# Mutating a nanobody against an archaeal DUF5678 domain-containing protein

The target is a DUF5678 domain-containing protein from Archaea: MVEQMPMNNEEVKESQDDIKNDQWLKENYIDLITDYPNQWIAVLQQKVIATSISKGQVEKEAKEIAGEKQFSLYFIEPSDIMP

The starting nanobody, numbered sequentially rather than by an antibody scheme: DVQLVESGGGLVQPGGSLRLSCAASGDVSSIRLEGWYRQAPGKQRELVATITSAGSIIYADSVKGRFTISRDNAKNTVYLQMNSLRPEDTAVYYCNALVRDDYDDINDYWGQGTLVTVSS

All structures and binding outcomes here are computer predictions, not measurements.

## 1. D104T

The binder's D104, in CDR3, lies near another negative charge, target E68. The D104T mutant's predicted affinity sinks below that of the starting design, which remains the baseline. T104 only grazes target K69, while binder I106 gains contact with that lysine. Removing a repulsion might be expected to help, and the contacts do not explain the loss.

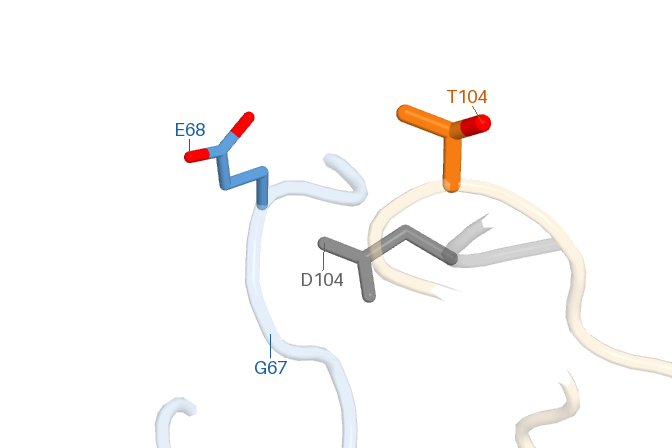
D104T beside target G67 and E68, with the old side chain gray, the new one orange and target residues blue. The close-ups each come from a single predicted structure, whose polar contacts are dashed; the discussion ignores those that don't recur across predictions.

## 2. L98N, I106D and D108S

In CDR3, the binder's L98 and D108 rest against target K47, and I106 against target L44 and Q45. With these mutations, predicted affinity decreases sharply, and the baseline stands. The mutant cannot be placed reliably on the target. Making two hydrophobic side chains polar plausibly spoils their packing, though losing the acid near K47 may also matter.

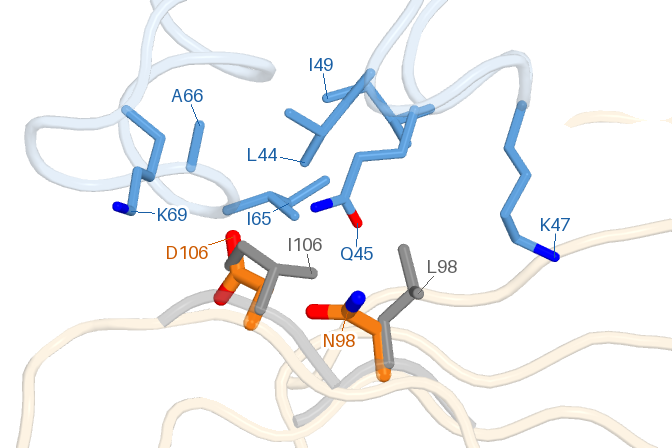
I106D and L98N, overlaid on the baseline's pose, near target L44, Q45 and K47.

## 3. D104A and D105E

The binder's D104 sits near target E68, and its CDR3 neighbor D105 forms a salt bridge with target K69. In the prediction, this mutant looks like neither a better nor a worse binder than the baseline, and it is not kept. A104 hardly reaches K69, while E105 bridges to both K69 and target K13. The extra bridge may be worth little, or the mutations may offset each other.

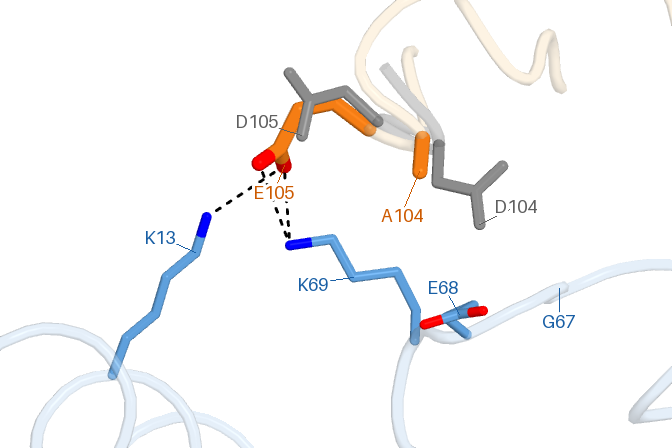
D105E and D104A with target K13, G67, E68 and K69.

## 4. Y59W

The binder's Y59, in CDR2, just brushes target Y36. The Y59W mutant's predicted affinity rises above the baseline, and it becomes the new baseline. W59 itself only skims target D35 and Y36. Elsewhere, binder I58, D61 and I106 gain contacts with target V48, T34 and K69, respectively, while binder Y37 loses its hydrogen bond to target K47. The larger ring may help indirectly, by changing how the nanobody sits.

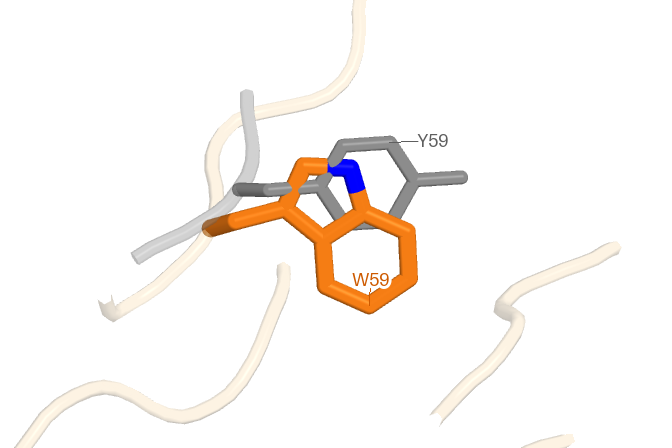
Y59W, with no target residue near enough to draw.

## 5. L98G, D104E and D105N

The binder's L98 leans on target K47, D104 is near target E68, and D105 pairs with target K69. With these mutations, affinity is predicted to decrease, so none is kept. G98 scarcely meets K47, and N105 holds K69 by a hydrogen bond. E104 contacts E68 and K69 and hydrogen-bonds to the E68 backbone, but the like charges remain close. Elsewhere, the binder gains contacts with target E61 and loses some with A50, I65 and G67. The lost packing and salt bridge probably outweigh the gains.

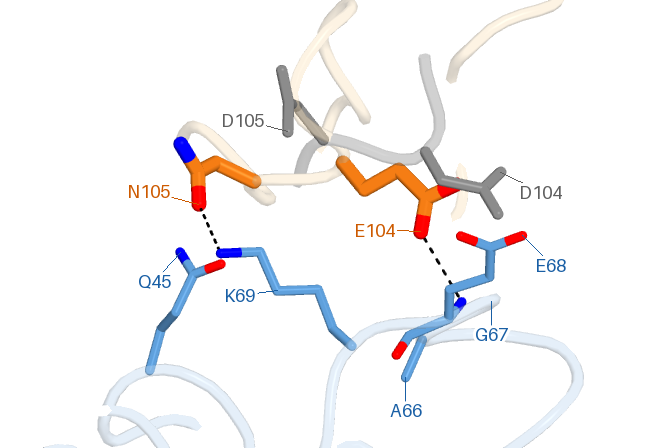
D104E and D105N near target G67, E68 and K69.

## 6. L98D, D105Y and D108E

In the baseline, binder L98 touches target K47, D108 forms a salt bridge with it, and D105 pairs with target K69. As modelled, the mutant looks like a far worse binder and is dropped. No dependable pose emerges. Lysine has a hydrocarbon stem as well as a charged tip, so an acid may be a poor substitute for leucine beside it, though the other mutations could also contribute.

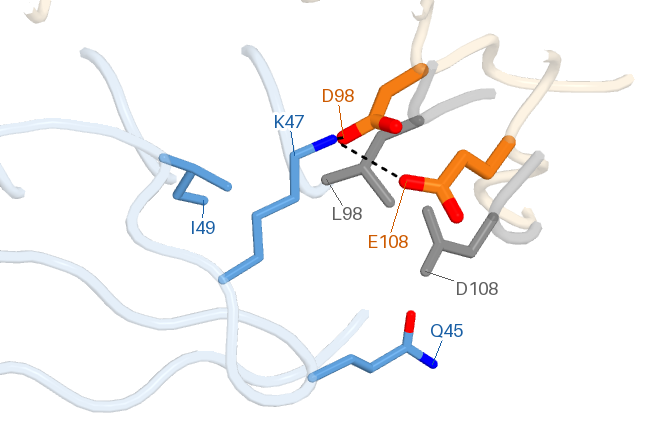
L98D and D108E with target Q45, K47 and I49.

## 7. S56G and W59Y

In CDR2, the binder's S56 lightly touches target E61, and W59 skims target D35 and Y36. This mutant's predicted affinity sinks far below the baseline, which stands. Neither new residue keeps a consistent target contact, and the V48 and T34 contacts that arrived with W59 disappear. Reversing Y59W probably explains part of the loss, and glycine may add to it by loosening the loop.

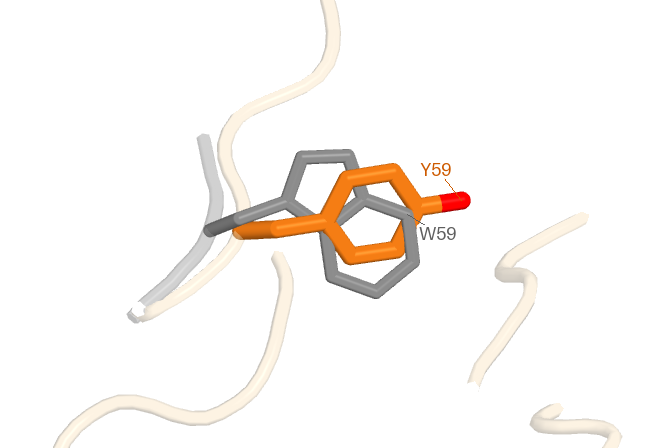
W59Y, with no target residue within drawing range.

## 8. L98M, I106L and D108N

The binder's L98 and D108 engage target K47. Binder I106 nestles against target L44, Q45, A66 and K69 and makes a backbone hydrogen bond to Q45. With these mutations, affinity is expected to fall steeply, and the baseline is unchanged. The complex is too uncertain to show new contacts. Although the swaps are conservative, this patch may need particular side-chain shapes, the charge on D108, or both.

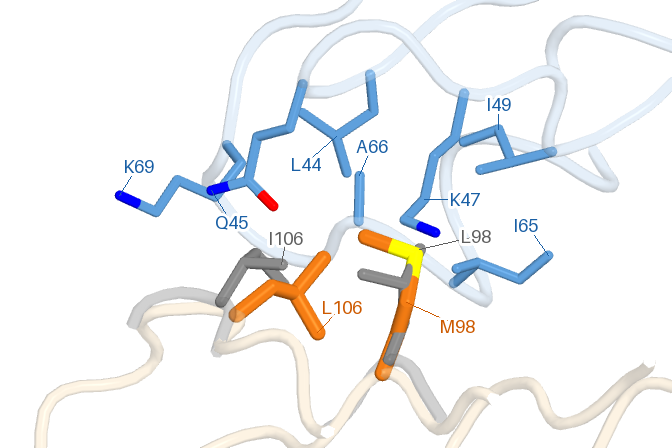
I106L and L98M near target L44, Q45, K47, A66 and K69.

## 9. R32K and W59Y

The binder's R32, in CDR1, lies against target I65, and W59 brushes target D35 and Y36. The mutant is predicted to be a worse binder than the baseline and is set aside. K32 retains the I65 contact, Y59 grazes Y36, and binder S56 gains a hydrogen bond to target E61. Losing the tryptophan could account for the decline, so this says little about lysine at 32.

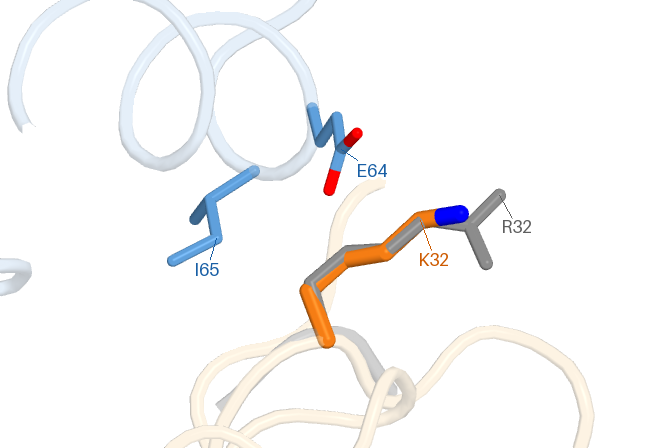
R32K with target E64 and I65.

## 10. S56D and L98A

The binder's S56 just reaches target E61, and L98 rests on target K47. The mutant's computed affinity drops far below the baseline, and both mutations are discarded. Without a reliable pose, two explanations remain open: aspartate may repel E61, and alanine may be too small to replace leucine's packing.

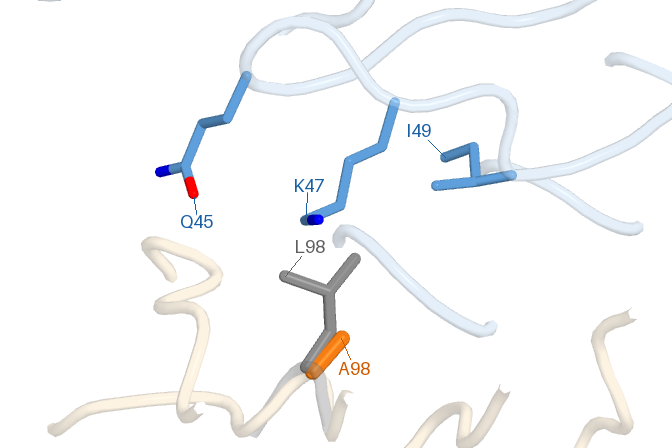
L98A, overlaid on the baseline's pose, with target Q45, K47 and I49.

## 11. L33W and I58A

The binder's L33, in CDR1, contacts target I49, while I58, in CDR2, sits against target Y36, V48, I49 and A50. With these mutations, predicted affinity decreases greatly, and the baseline holds. The binding arrangement is uncertain. On this hydrophobic patch, tryptophan may crowd one spot while alanine leaves a gap at another.

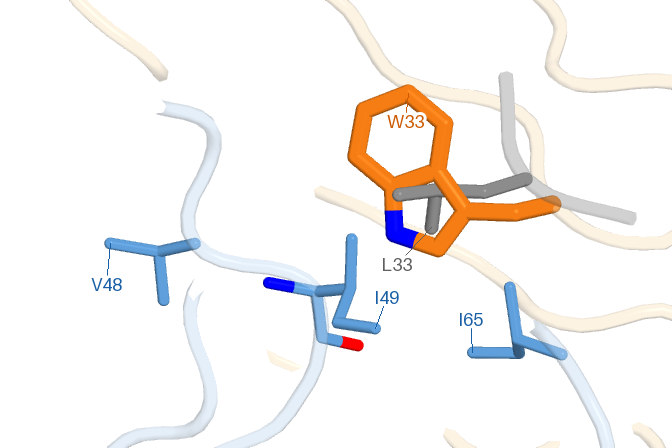
L33W with target V48, I49 and I65.

## 12. I58Y and R100H

Binder I58 covers that same hydrophobic patch. Binder R100, in CDR3, hydrogen-bonds to the backbone of target E64 and I65 and touches G67. The modelled mutant looks like a much worse binder and is not retained. It has no trustworthy pose. Tyrosine may be too bulky, and histidine may be too short to reach the backbone near the end of the target's helix.

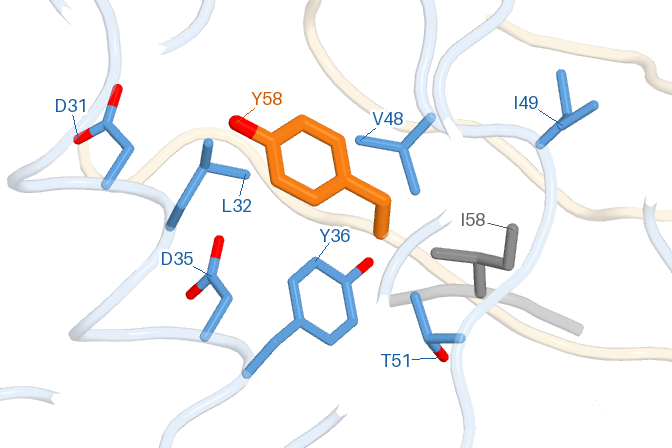
I58Y near target D35, Y36, V48 and I49.

## 13. N96D and D105E

In CDR3, the binder's N96 hydrogen-bonds to target K47, and D105 pairs with target K69. This mutant's predicted affinity rises above the baseline, and both mutations carry forward. D96 now forms a salt bridge with K47, and E105 preserves the one with K69. The new charge pair is a plausible cause, especially as D105E brings no gain alongside D104A, but neither mutation is tested alone.

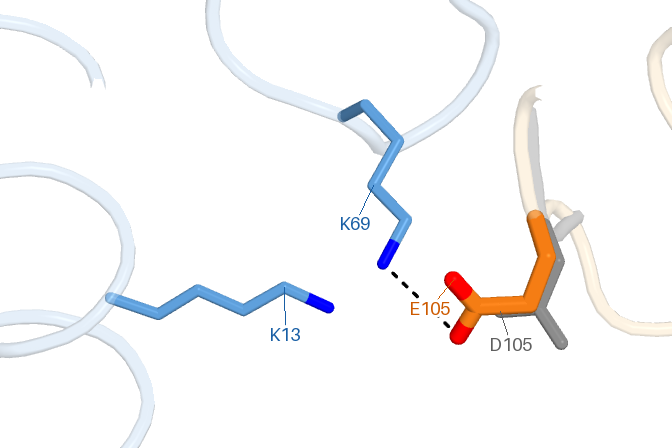
D105E with target K13 and K69.

## 14. W59D and L98H

In the new baseline, binder W59 makes a backbone hydrogen bond to target Y36, and L98 still lies on target K47. With these mutations, affinity is predicted to fall sharply, so the baseline stays. No reliable complex is found. Aspartate may be unwelcome near target D35, and histidine may not reproduce leucine's fit.

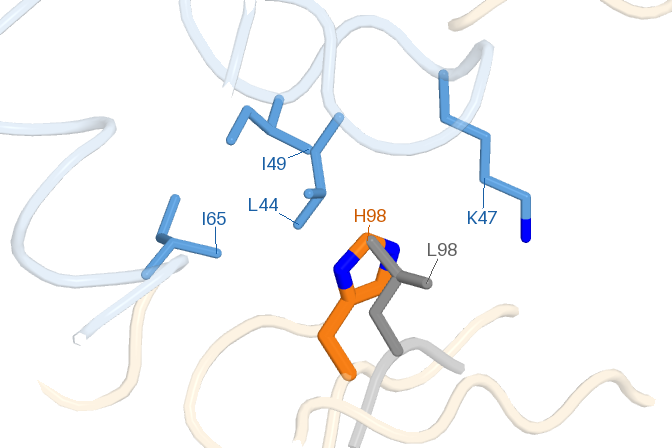
L98H with target L44, K47, I49 and I65.

## 15. T52S, S56R and D104N

In CDR2, the binder's T52 grazes target I65, and S56 grazes target E61. Binder D104 now touches target E68 and hydrogen-bonds to its backbone despite their like charges. The mutant is predicted to be a better binder and becomes the baseline. R56 lies against E61 and forms salt bridges with it and target E64. S52 still only brushes I65, and N104 skims target E68 and K69. Arginine reaching the acidic helix is the likeliest reason, although the mutations are not separated and relief of repulsion at 104 may contribute.

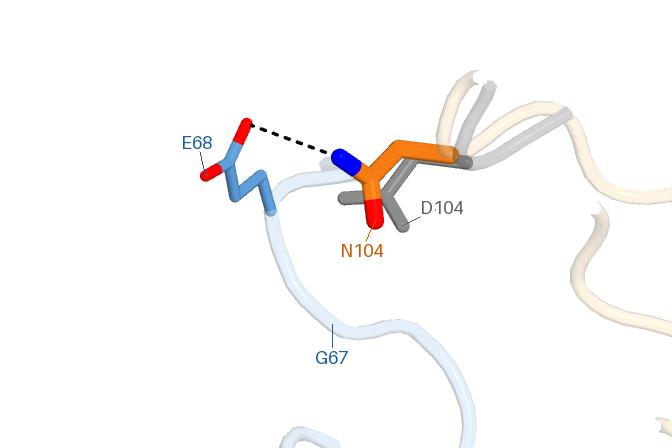
D104N with target G67 and E68.

## 16. R32N, D96E and N104S

The binder's R32 rests on target I65, D96 pairs with target K47, and N104 lightly touches target E68 and K69. The mutant's predicted affinity sinks far below the baseline, which is retained. Its contacts cannot be assigned with confidence. Asparagine may be too short to cover I65, or glutamate's extra carbon may misplace the charge beside K47.

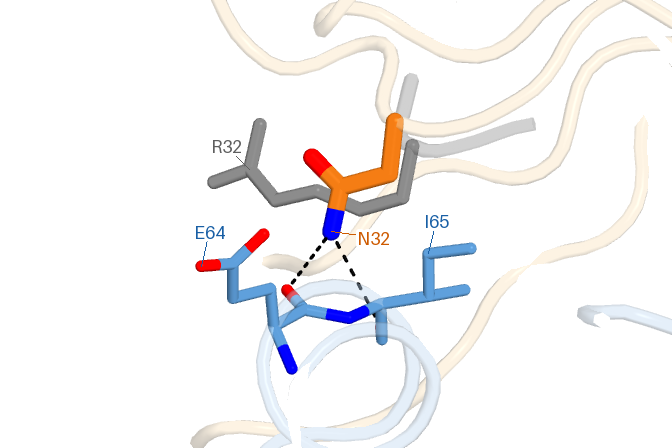
R32N with target E64 and I65.

## 17. R32I and L33F

In CDR1, the binder's R32 contacts target I65, and L33 contacts target I49 and I65. With these mutations, affinity is expected to decrease, and neither is kept. Both new residues retain those partners, and binder S52, I58 and D96 gain packing. However, binder R100 loses its hydrogen bond to the target's E64 backbone and its G67 contact, and binder I106 loses packing against target Q45. The altered CDR1 shapes may nudge CDR3 out of place.

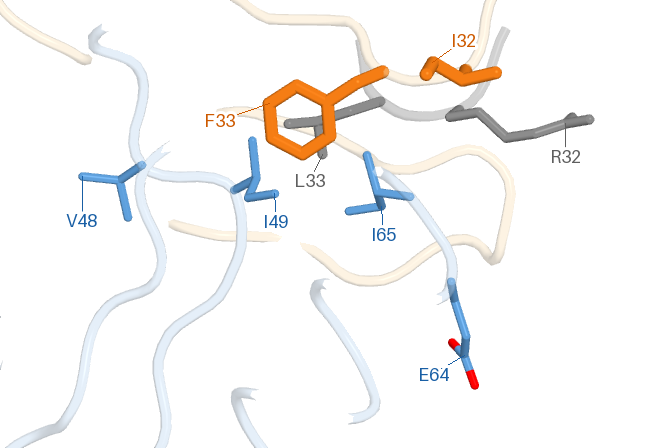
L33F and R32I with target V48, I49, E64 and I65.

## The best design and what the target wants

The best design is mutant 15, which carries T52S, S56R, Y59W, N96D, D104N and D105E. It is predicted to bind far better than the starting nanobody, through a confidently modelled interface.

Its sequence: DVQLVESGGGLVQPGGSLRLSCAASGDVSSIRLEGWYRQAPGKQRELVATISSAGRIIWADSVKGRFTISRDNAKNTVYLQMNSLRPEDTAVYYCDALVRDDYNEINDYWGQGTLVTVSS

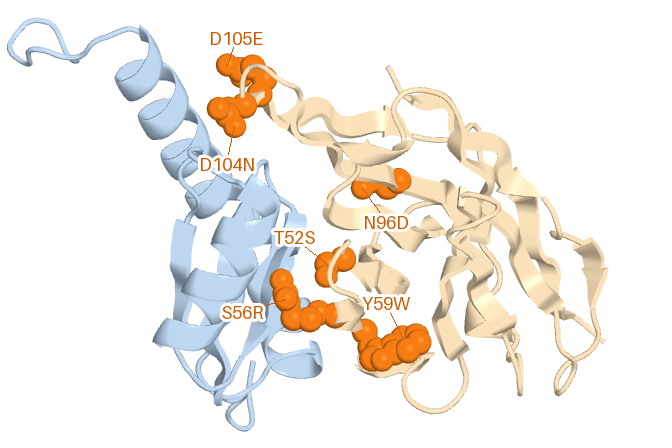
The final complex, with the target pale blue, the binder pale orange and side chains that differ from the start as orange spheres.

The predictions favor medium-sized aliphatic side chains at binder positions 33, 58, 98 and 106. L33 meets target I49 and I65, I58 covers target Y36 and the V48 to A50 strand, L98 lies against target K47, and I106 fits among target L44, Q45, A66 and K69.

Around this core, they favor complementary charges: binder D96 and D108 for target K47, an acid at binder 105 for target K69, and binder R56 for target E61 and E64. They also favor keeping binder R32 against target I65, R100 on the target's E64 and I65 backbone, and tryptophan at binder 59, the only gain shown by a single mutation.

The predictions argue against replacing L98, resizing the other core residues or disturbing the acids around target K47, though this evidence comes entirely from combined mutations. They also caution against assuming that a conservative swap is safe, or that adding a salt bridge or removing a like charge must help.